# A helical minibinder against a polyketide cyclase/dehydrase

The starting design is a 79-residue minibinder that rests three helices against a polyketide cyclase/dehydrase from Actinomycetes. All structures here are computed rather than measured, as is every judgment that a mutation raises, lowers or preserves binding.

Target sequence: MTRLELTVPVDAPAETTWAAVTDWARQGEWMLGTRVRVTAGDGRGVGTELSAFTGLGPIGFTDTMRVTEWDPPYRCAVQHTGRFVRGTAEFRVVPHGERSEFVWSEDIPALLGLAFAPGVRWSLRRFAEFAREYHR

Starting design: SENERRFQALLRRQRPLVRAILEELLRTETLDPGDVEEVLQELAVATVIAGIVEGIRMDDDKIEEILRNVRRIYEEVSQ

Predicted structure:
Amino acid sequence: MTRLELTVPVDAPAETTWAAVTDWARQGEWMLGTRVRVTAGDGRGVGTELSAFTGLGPIGFTDTMRVTEWDPPYRCAVQHTGRFVRGTAEFRVVPHGERSEFVWSEDIPALLGLAFAPGVRWSLRRFAEFAREYHR
Amino acid sequence: SENERRFQALLRRQRPLVRAILEELLRTETLDPGDVEEVLQELAVATVIAGIVEGIRMDDDKIEEILRNVRRIYEEVSQ
Repeated sequence: MTRLELTVPVDAPAETTWAAVTDWARQGEWMLGTRVRVTAGDGRGVGTELSAFTGLGPIGFTDTMRVTEWDPPYRCAVQHTGRFVRGTAEFRVVPHGERSEFVWSEDIPALLGLAFAPGVRWSLRRFAEFAREYHR
Repeated sequence: SENERRFQALLRRQRPLVRAILEELLRTETLDPGDVEEVLQELAVATVIAGIVEGIRMDDDKIEEILRNVRRIYEEVSQ
């Protein structure tokens, strides 16, 4: 297991970045082919369960997770509850006045990290654009 | 075409990575038989996204070929 961690600067204050990333229904606007559903809880706290389907043409897969830490607007941690990826993931929002940083990290087998890292990097760049325009 | 050459290069580059991942999952008994197809779909999606990031145009035929290649690799390592 290795810790994959990626950071992107966001031209929006921390509260806006947090609102953007926790708007589960709109995750597909920055994460290619992805739809997220709340499957248990209210989507805003520990015990929330999420199902994320990623589909691209004739292929797709589902990833499920449970929120284990919820500290708005700074930190959310999840446990992957699928059979294949079983580690933890975390996002953090670090305030810098009118701007922020978004940090995504995940415990993942190193070879899987190599396979997924290009897509995650691309999605984080798109997230920065999405969050900049969020609410405004 | 240049897109086709890039696509074939993607397949060649991704093959050893996909193989290594599947060998490790089988070696560690992490891969439950009921989950196999979902895992293969995940690896295929990862490959498609890597191609898109590199500027390769992906139609459904290419996406299906990627999945077929991932399945073939699984068959090879699971023998």

On the binder's first helix, Leu17 and Ile21 meet a nonpolar helical patch around the target's Leu111. The second helix spans the site, from the target's Arg83 and Phe84, across Phe61 and Phe116, to Trp122. The third lies against the target's Pro58 and Ile59. Each design below is made from, and compared with, the parent sequence, meaning the best one up to that point.

## The second helix and its flanks

The V39A variant is predicted to be inconsequential for binding. Alanine touches the target's Phe84 just as valine does, which suggests that the extra methyl groups add little at this second-helix position. The starting design remains the parent sequence.

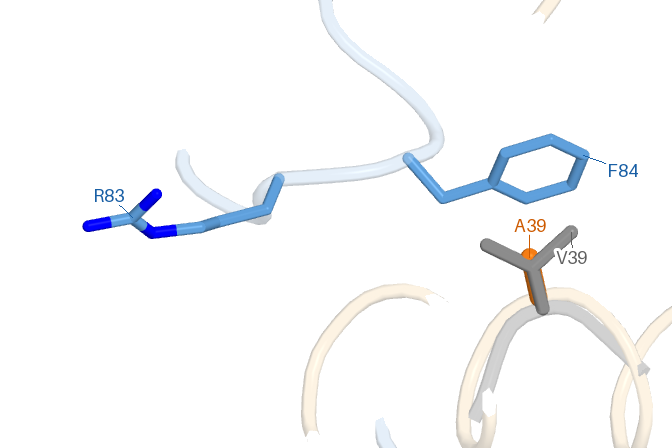
V39A beside the target's Arg83 and Phe84, with the old side chain in gray, the new one in orange and target residues in blue. In every panel, a dashed line is a polar contact in that particular model; the discussion ignores those that don't recur across predictions.

For Q41I+E64I, the computed change in binding is negligible, and neither mutation is kept. Binder Ile41 touches the target's Gly60, but cannot hydrogen-bond to its backbone as glutamine does. On the third helix, Ile64 preserves glutamate's contact with the target's Pro58. Neither polar group appears essential.

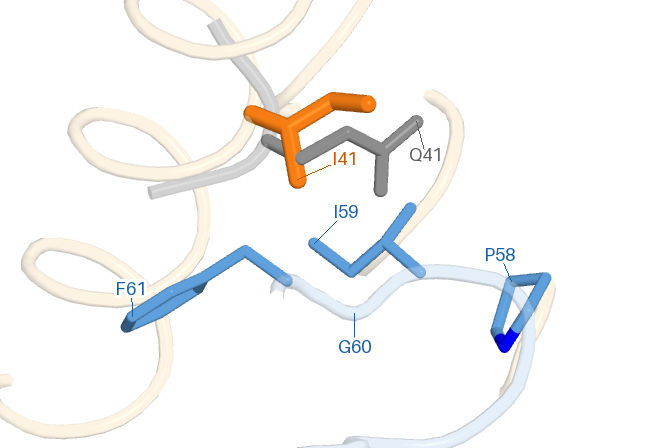
Q41I near the target's Ile59, Gly60 and Phe61.

I49Q is predicted to improve affinity greatly, and it enters the parent sequence. This second-helix side chain switches partners, from the target's Leu56 to its loop residue Leu32, and the binder's Ile52 now reaches Leu32 as well. Glutamine can make nonpolar contact through its stem while offering a polar tip, which may suit the edge of a loop better than branched, wholly nonpolar isoleucine.

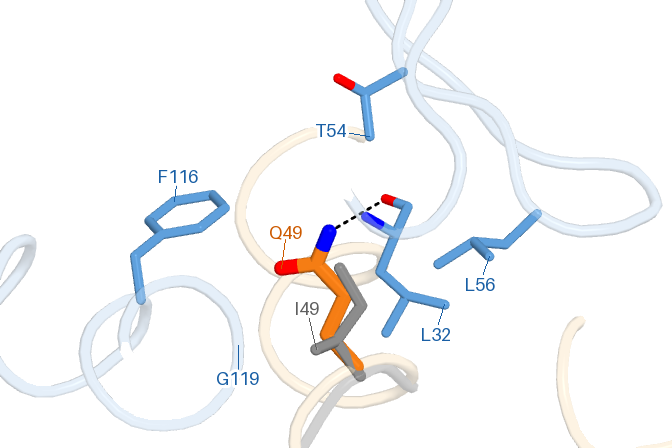
I49Q among the target's Leu32, Thr54, Leu56 and Phe116.

The computed verdict on E38S is neutral, so the parent sequence stands. The binder's Glu38 lies against the target's Phe61 and hydrogen-bonds to the backbone of the adjoining Thr62, whereas serine makes no lasting contact. Those interactions seem dispensable, perhaps because water competes well for the hydrogen bond.

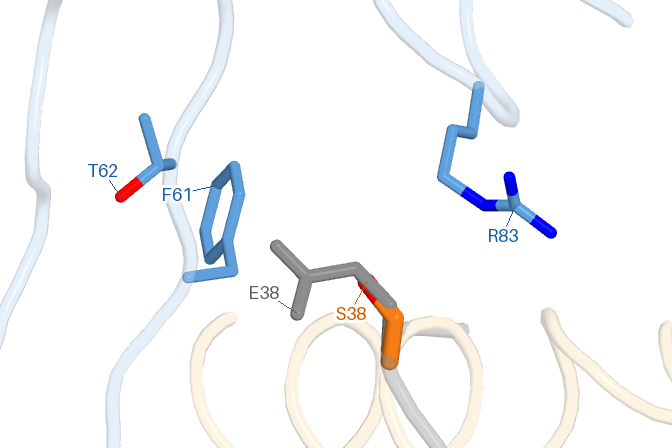
E38S with the target's Phe61, Thr62 and Arg83.

For L17Y+Q49A+E64N, the predicted change in binding is a large decrease, and the design is dropped. Binder Tyr17 gives up leucine's hold on the target's Leu111, Leu114 and Ala115. Binder Ala49 only grazes the target's Leu32 and Leu56, and binder Asn64 scarcely reaches its Pro58. All three helices lose contact together, so the cost cannot be assigned to one mutation.

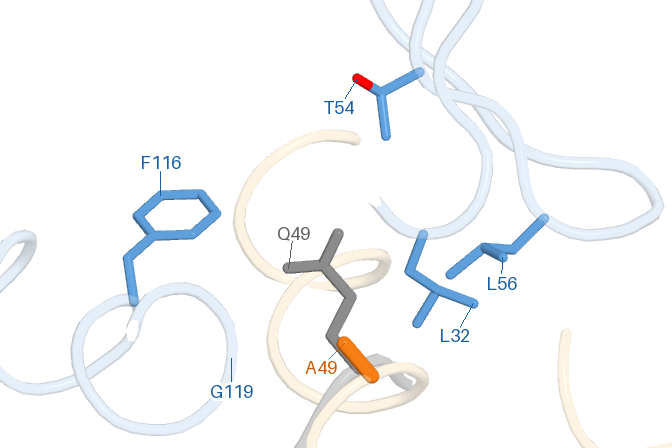
Q49A among the target's Leu32, Thr54, Leu56 and Phe116.

## The aromatic center

E42I+A50V is expected to strengthen affinity greatly, and both mutations are carried forward. The binder's Glu42 forms a salt bridge with the target's Arg86, but sits among the target rings Phe61, Phe84 and Phe116. Isoleucine keeps the contacts with Phe61 and Phe116, plausibly without the cost of stripping water from a charge. Binder Val50, like the alanine before it, touches the target's Pro118.

The loop after the binder's first helix also engages: Glu29 makes a salt bridge and Thr30 a backbone hydrogen bond to the target's Arg83, while Leu31 settles against the target's Phe84. Removing a charge from nonpolar surroundings is an attractive explanation, but neither mutation is tested alone.

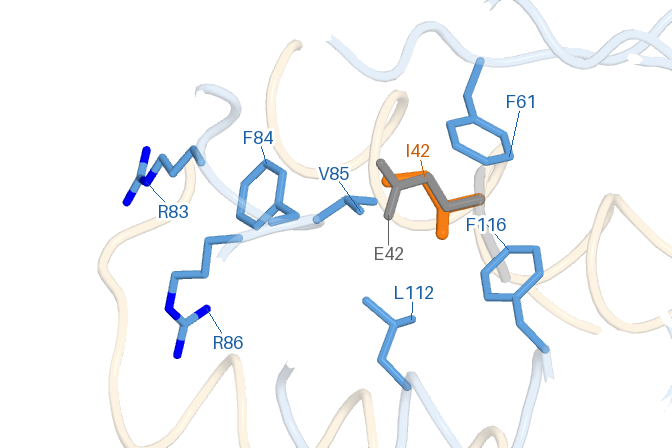
E42I amid the target's Phe61, Phe84, Arg86 and Phe116.

The L43F+A46Q variant is predicted to be strongly detrimental and is set aside. Binder Phe43 meets the target's Leu112 more fully than leucine does, and binder Gln46 adds a hydrogen bond to the backbone of the target's Ala115. However, the binder's Leu17 leaves the target's Leu111 and Leu114, and the binder loop loses its salt bridge. Added bulk in the center may prevent the surrounding parts from seating.

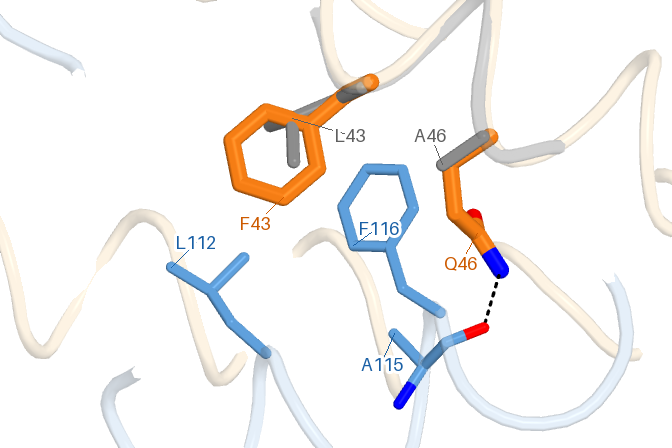
L43F+A46Q facing the target's Leu112, Ala115 and Phe116.

## The third helix and the target's Pro58 loop

For E64R, the modelled change in binding is essentially none, and the mutation is not adopted. Arginine lies against the target's Pro58 as glutamate does, so the sign of the charge seems unimportant here.

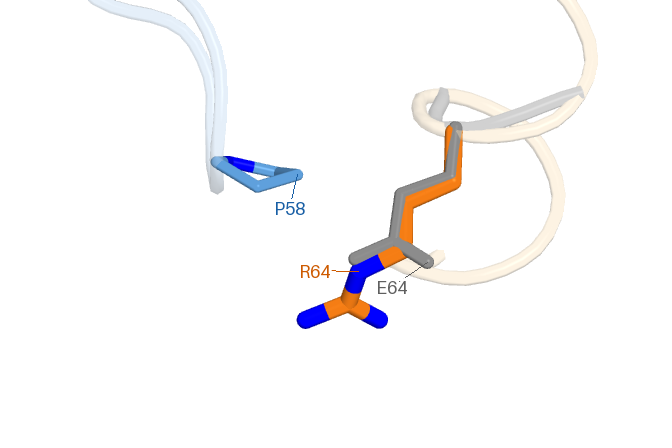
E64R next to the target's Pro58.

I63W is predicted to weaken affinity sharply, so isoleucine stays. The binder's Ile63 rests on the target's Pro58 and Ile59, and tryptophan exchanges Pro58 for the target's Gly55 and Leu56. Across the interface, the binder loop releases the target's Arg83 and Phe84. The large ring may shift the way the whole binder sits.

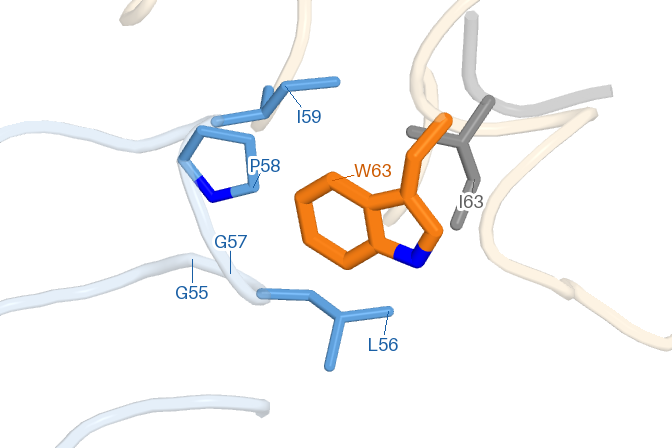
I63W along the target's segment from Gly55 to Ile59.

The computed verdict on D60I is detrimental, and aspartate is retained. Either side chain touches the target's Pro58, and the mutant gains nonpolar contacts elsewhere, including with the target's Leu56. Yet the binder loop again lets go of the target's Arg83 and Phe84. That loss may outweigh the gains, although the local contacts do not explain why it happens.

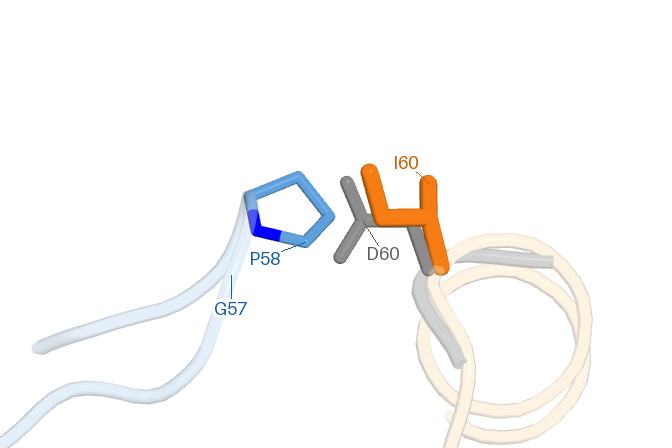
D60I beside the target's Gly57 and Pro58.

For E38M+A46L+I63Q, the predicted change in binding is a decrease, and the design is discarded. Binder Met38 keeps the contact that glutamate now makes with the target's Phe84, and binder Leu46 stays on the target's Ala115 and Phe116. Binder Gln63 adds hydrogen bonds to the target backbone at Leu56 and Gly57, while binder Glu29 moves its salt bridge from the target's Arg83 to Arg86. Crowding at position 46 or burial of an amide at 63 could offset the new bonds.

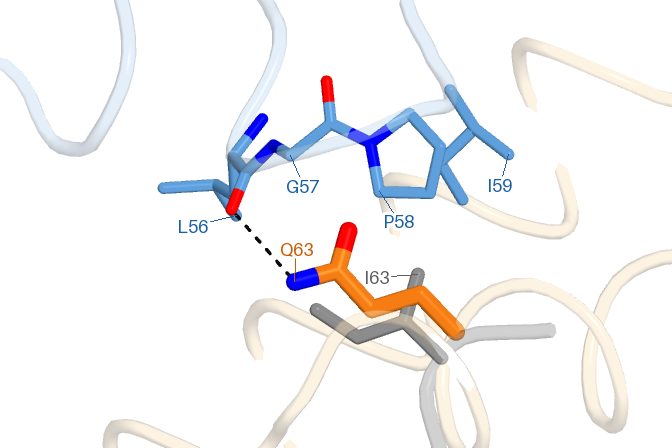
I63Q with the target's Leu56, Gly57, Pro58 and Ile59.

K62Y+E64R+I66V is expected to leave affinity about as it is, and the parent sequence is unchanged. Binder positions 62 and 66 have no persistent target contact before or after mutation, and position 64 keeps touching the target's Pro58, which probably accounts for the tolerance.

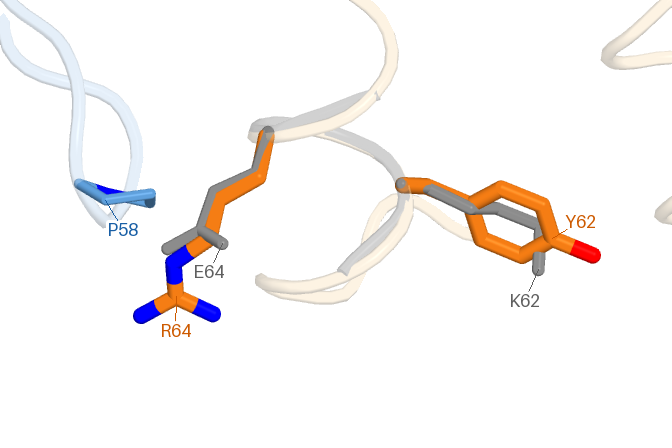
K62Y+E64R with the target's Pro58.

## The nonpolar face and its margins

The L31P+A46R variant is predicted to be highly detrimental and is not kept. Proline removes the binder loop's contact with the target's Phe84, and the loop's bonds to the target's Arg83 disappear. Binder Arg46 loses the target's Ala115 and brings a long, charged side chain against its Phe116. Either the constrained loop or the bulky charge could be responsible.

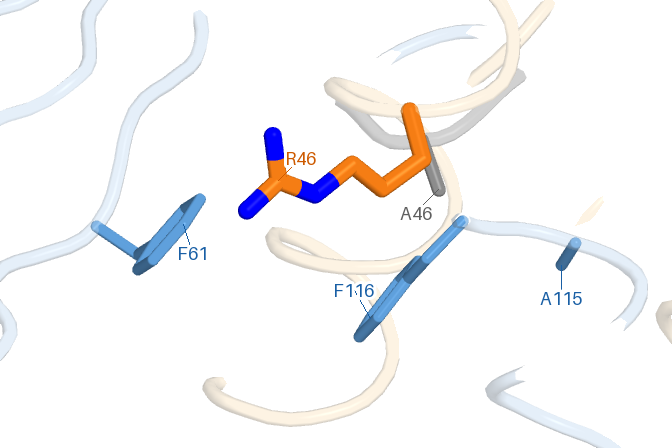
A46R near the target's Phe61, Ala115 and Phe116.

For E38L+Q41Y, computed binding falls steeply, and the parent sequence stands. Binder Leu38 only brushes the target's Phe61 and Phe84. Binder Tyr41 lies over the target's Ile59 and Gly60 without glutamine's hydrogen bond, and the binder loop disengages. Since earlier parent sequences tolerate serine at 38 and isoleucine at 41, poor accommodation of the new side chains seems likelier than a need for the old ones.

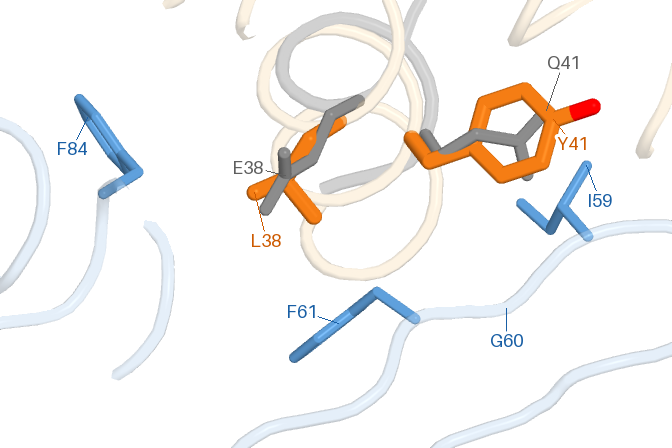
E38L+Q41Y beside the target's Ile59, Gly60, Phe61 and Phe84.

I21V+V53A+E64R is predicted to weaken affinity greatly and is rejected. Binder Val21 still touches the target's Leu111 and adds Leu112, and binder Ala53 still reaches the target's Trp122. Elsewhere, the binder's Leu17 loses the target's Leu111, and the binder loop loses its bonds to Arg83. Because E64R is neutral alone, suspicion falls on one or both shortened side chains, which may fill their sites less well.

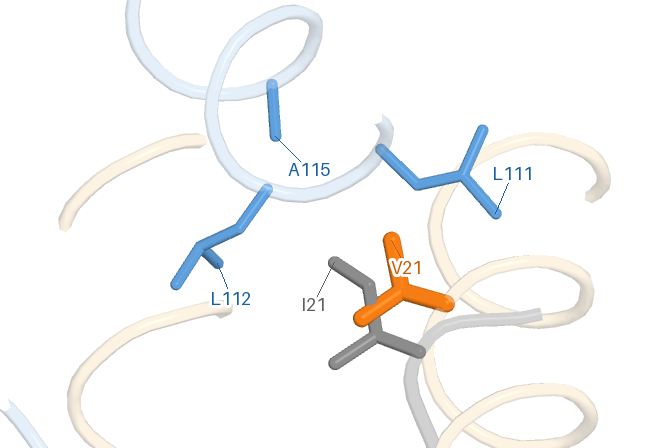
I21V facing the target's Leu111, Leu112 and Ala115.

The computed verdict on L25I+V50T+E64R is beneficial, and this design becomes the parent sequence. On the first helix, Ile25 rests against the target's Phe84, which leucine only skims. Binder Thr50 keeps valine's branched shape and its contact with the target's Pro118 while adding a hydroxyl, and binder Val45 gains the target's Thr54. Binder Arg64 stays on the target's Pro58. Given its neutrality alone, the gain probably involves position 25, position 50 or both.

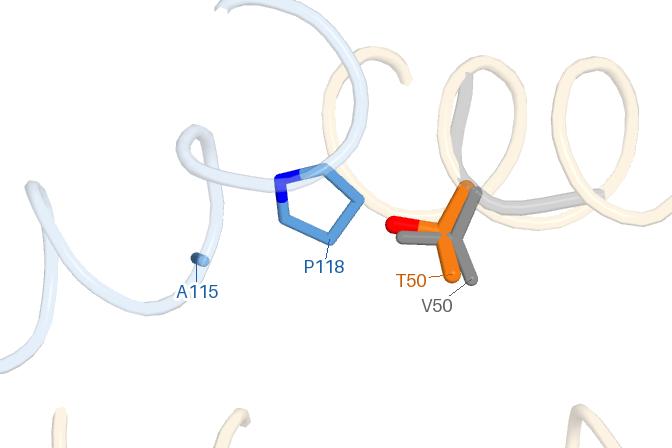
V50T beside the target's Ala115 and Pro118.

For L17V+I42L, the predicted change in binding is a decrease, and neither mutation is retained. The binder's shorter Val17 hardly reaches the target's Leu111, Leu114 and Ala115. Binder Leu42 keeps isoleucine's contacts with the target's Phe61, Val85 and Phe116 and adds Leu112. Lost reach at position 17 is the simpler reading, though the altered branching at 42 may contribute.

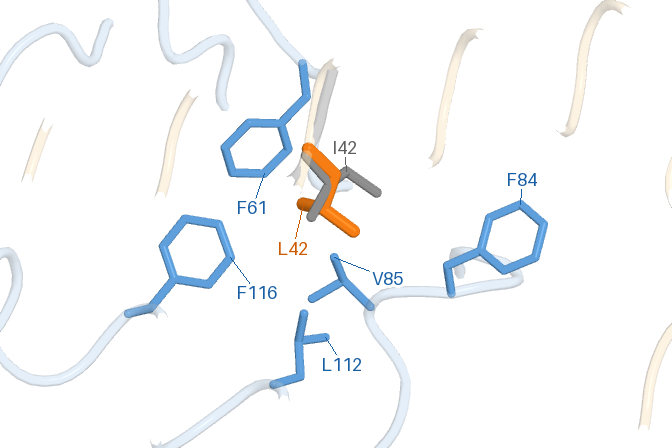
I42L among the target's Phe61, Val85, Leu112 and Phe116.

## The whole interface

The best design of the series differs from the start by L25I+E42I+I49Q+A50T+E64R. It is predicted to bind far better than the starting design, and its interface is modelled with confidence.

Final design: SENERRFQALLRRQRPLVRAILEEILRTETLDPGDVEEVLQILAVATVQTGIVEGIRMDDDKIREILRNVRRIYEEVSQ

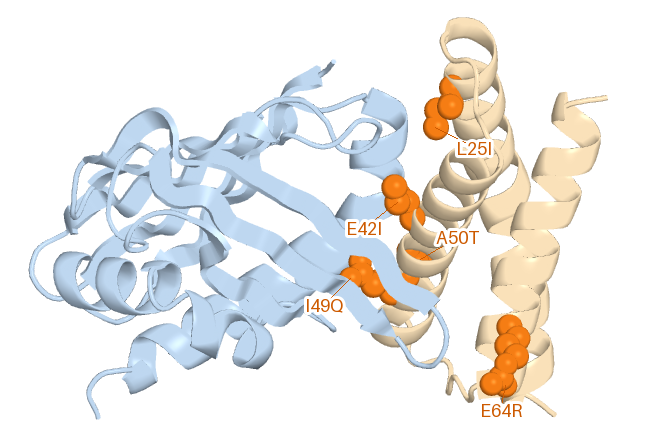
The final complex, with the target in pale blue, the binder in pale orange and side chains that differ from the start as orange spheres.

The predictions favor a second helix with a compact, nonpolar center: Ile42 against the target's Phe61, Val85 and Phe116, Val45 against its strand residues, and a small Ala46 against its Ala115 and Phe116. Farther along, they favor glutamine at binder position 49, the only mutation that improves predicted binding when tested alone. In the final model it both touches the target's Leu32 and hydrogen-bonds to its backbone. Nearby, the binder's short, branched Thr50 and Val53 cover the target's Pro118 and Trp122.

On either side, the favored designs use aliphatic side chains of moderate size. Binder Leu17 and Ile21 hold the target's Leu111 patch, binder Ile25 and Leu31 its Phe84, and binder Ile63 its Pro58 and Ile59. The binder's Glu29 and Thr30 bond to the target's Arg83, an arrangement that many lower-ranked designs lose. Binder positions 39, 62, 64 and 66 appear more permissive.

The predictions argue against tryptophan at binder position 63 and isoleucine at 60. With less certainty, because the mutations come in combination, they also discourage a charge at 42, larger residues at 46, tyrosine at 17 or 41, proline at 31, and shorter side chains at 17, 21 or 53. A new local contact tends to be favored only when the rest of the binder stays seated.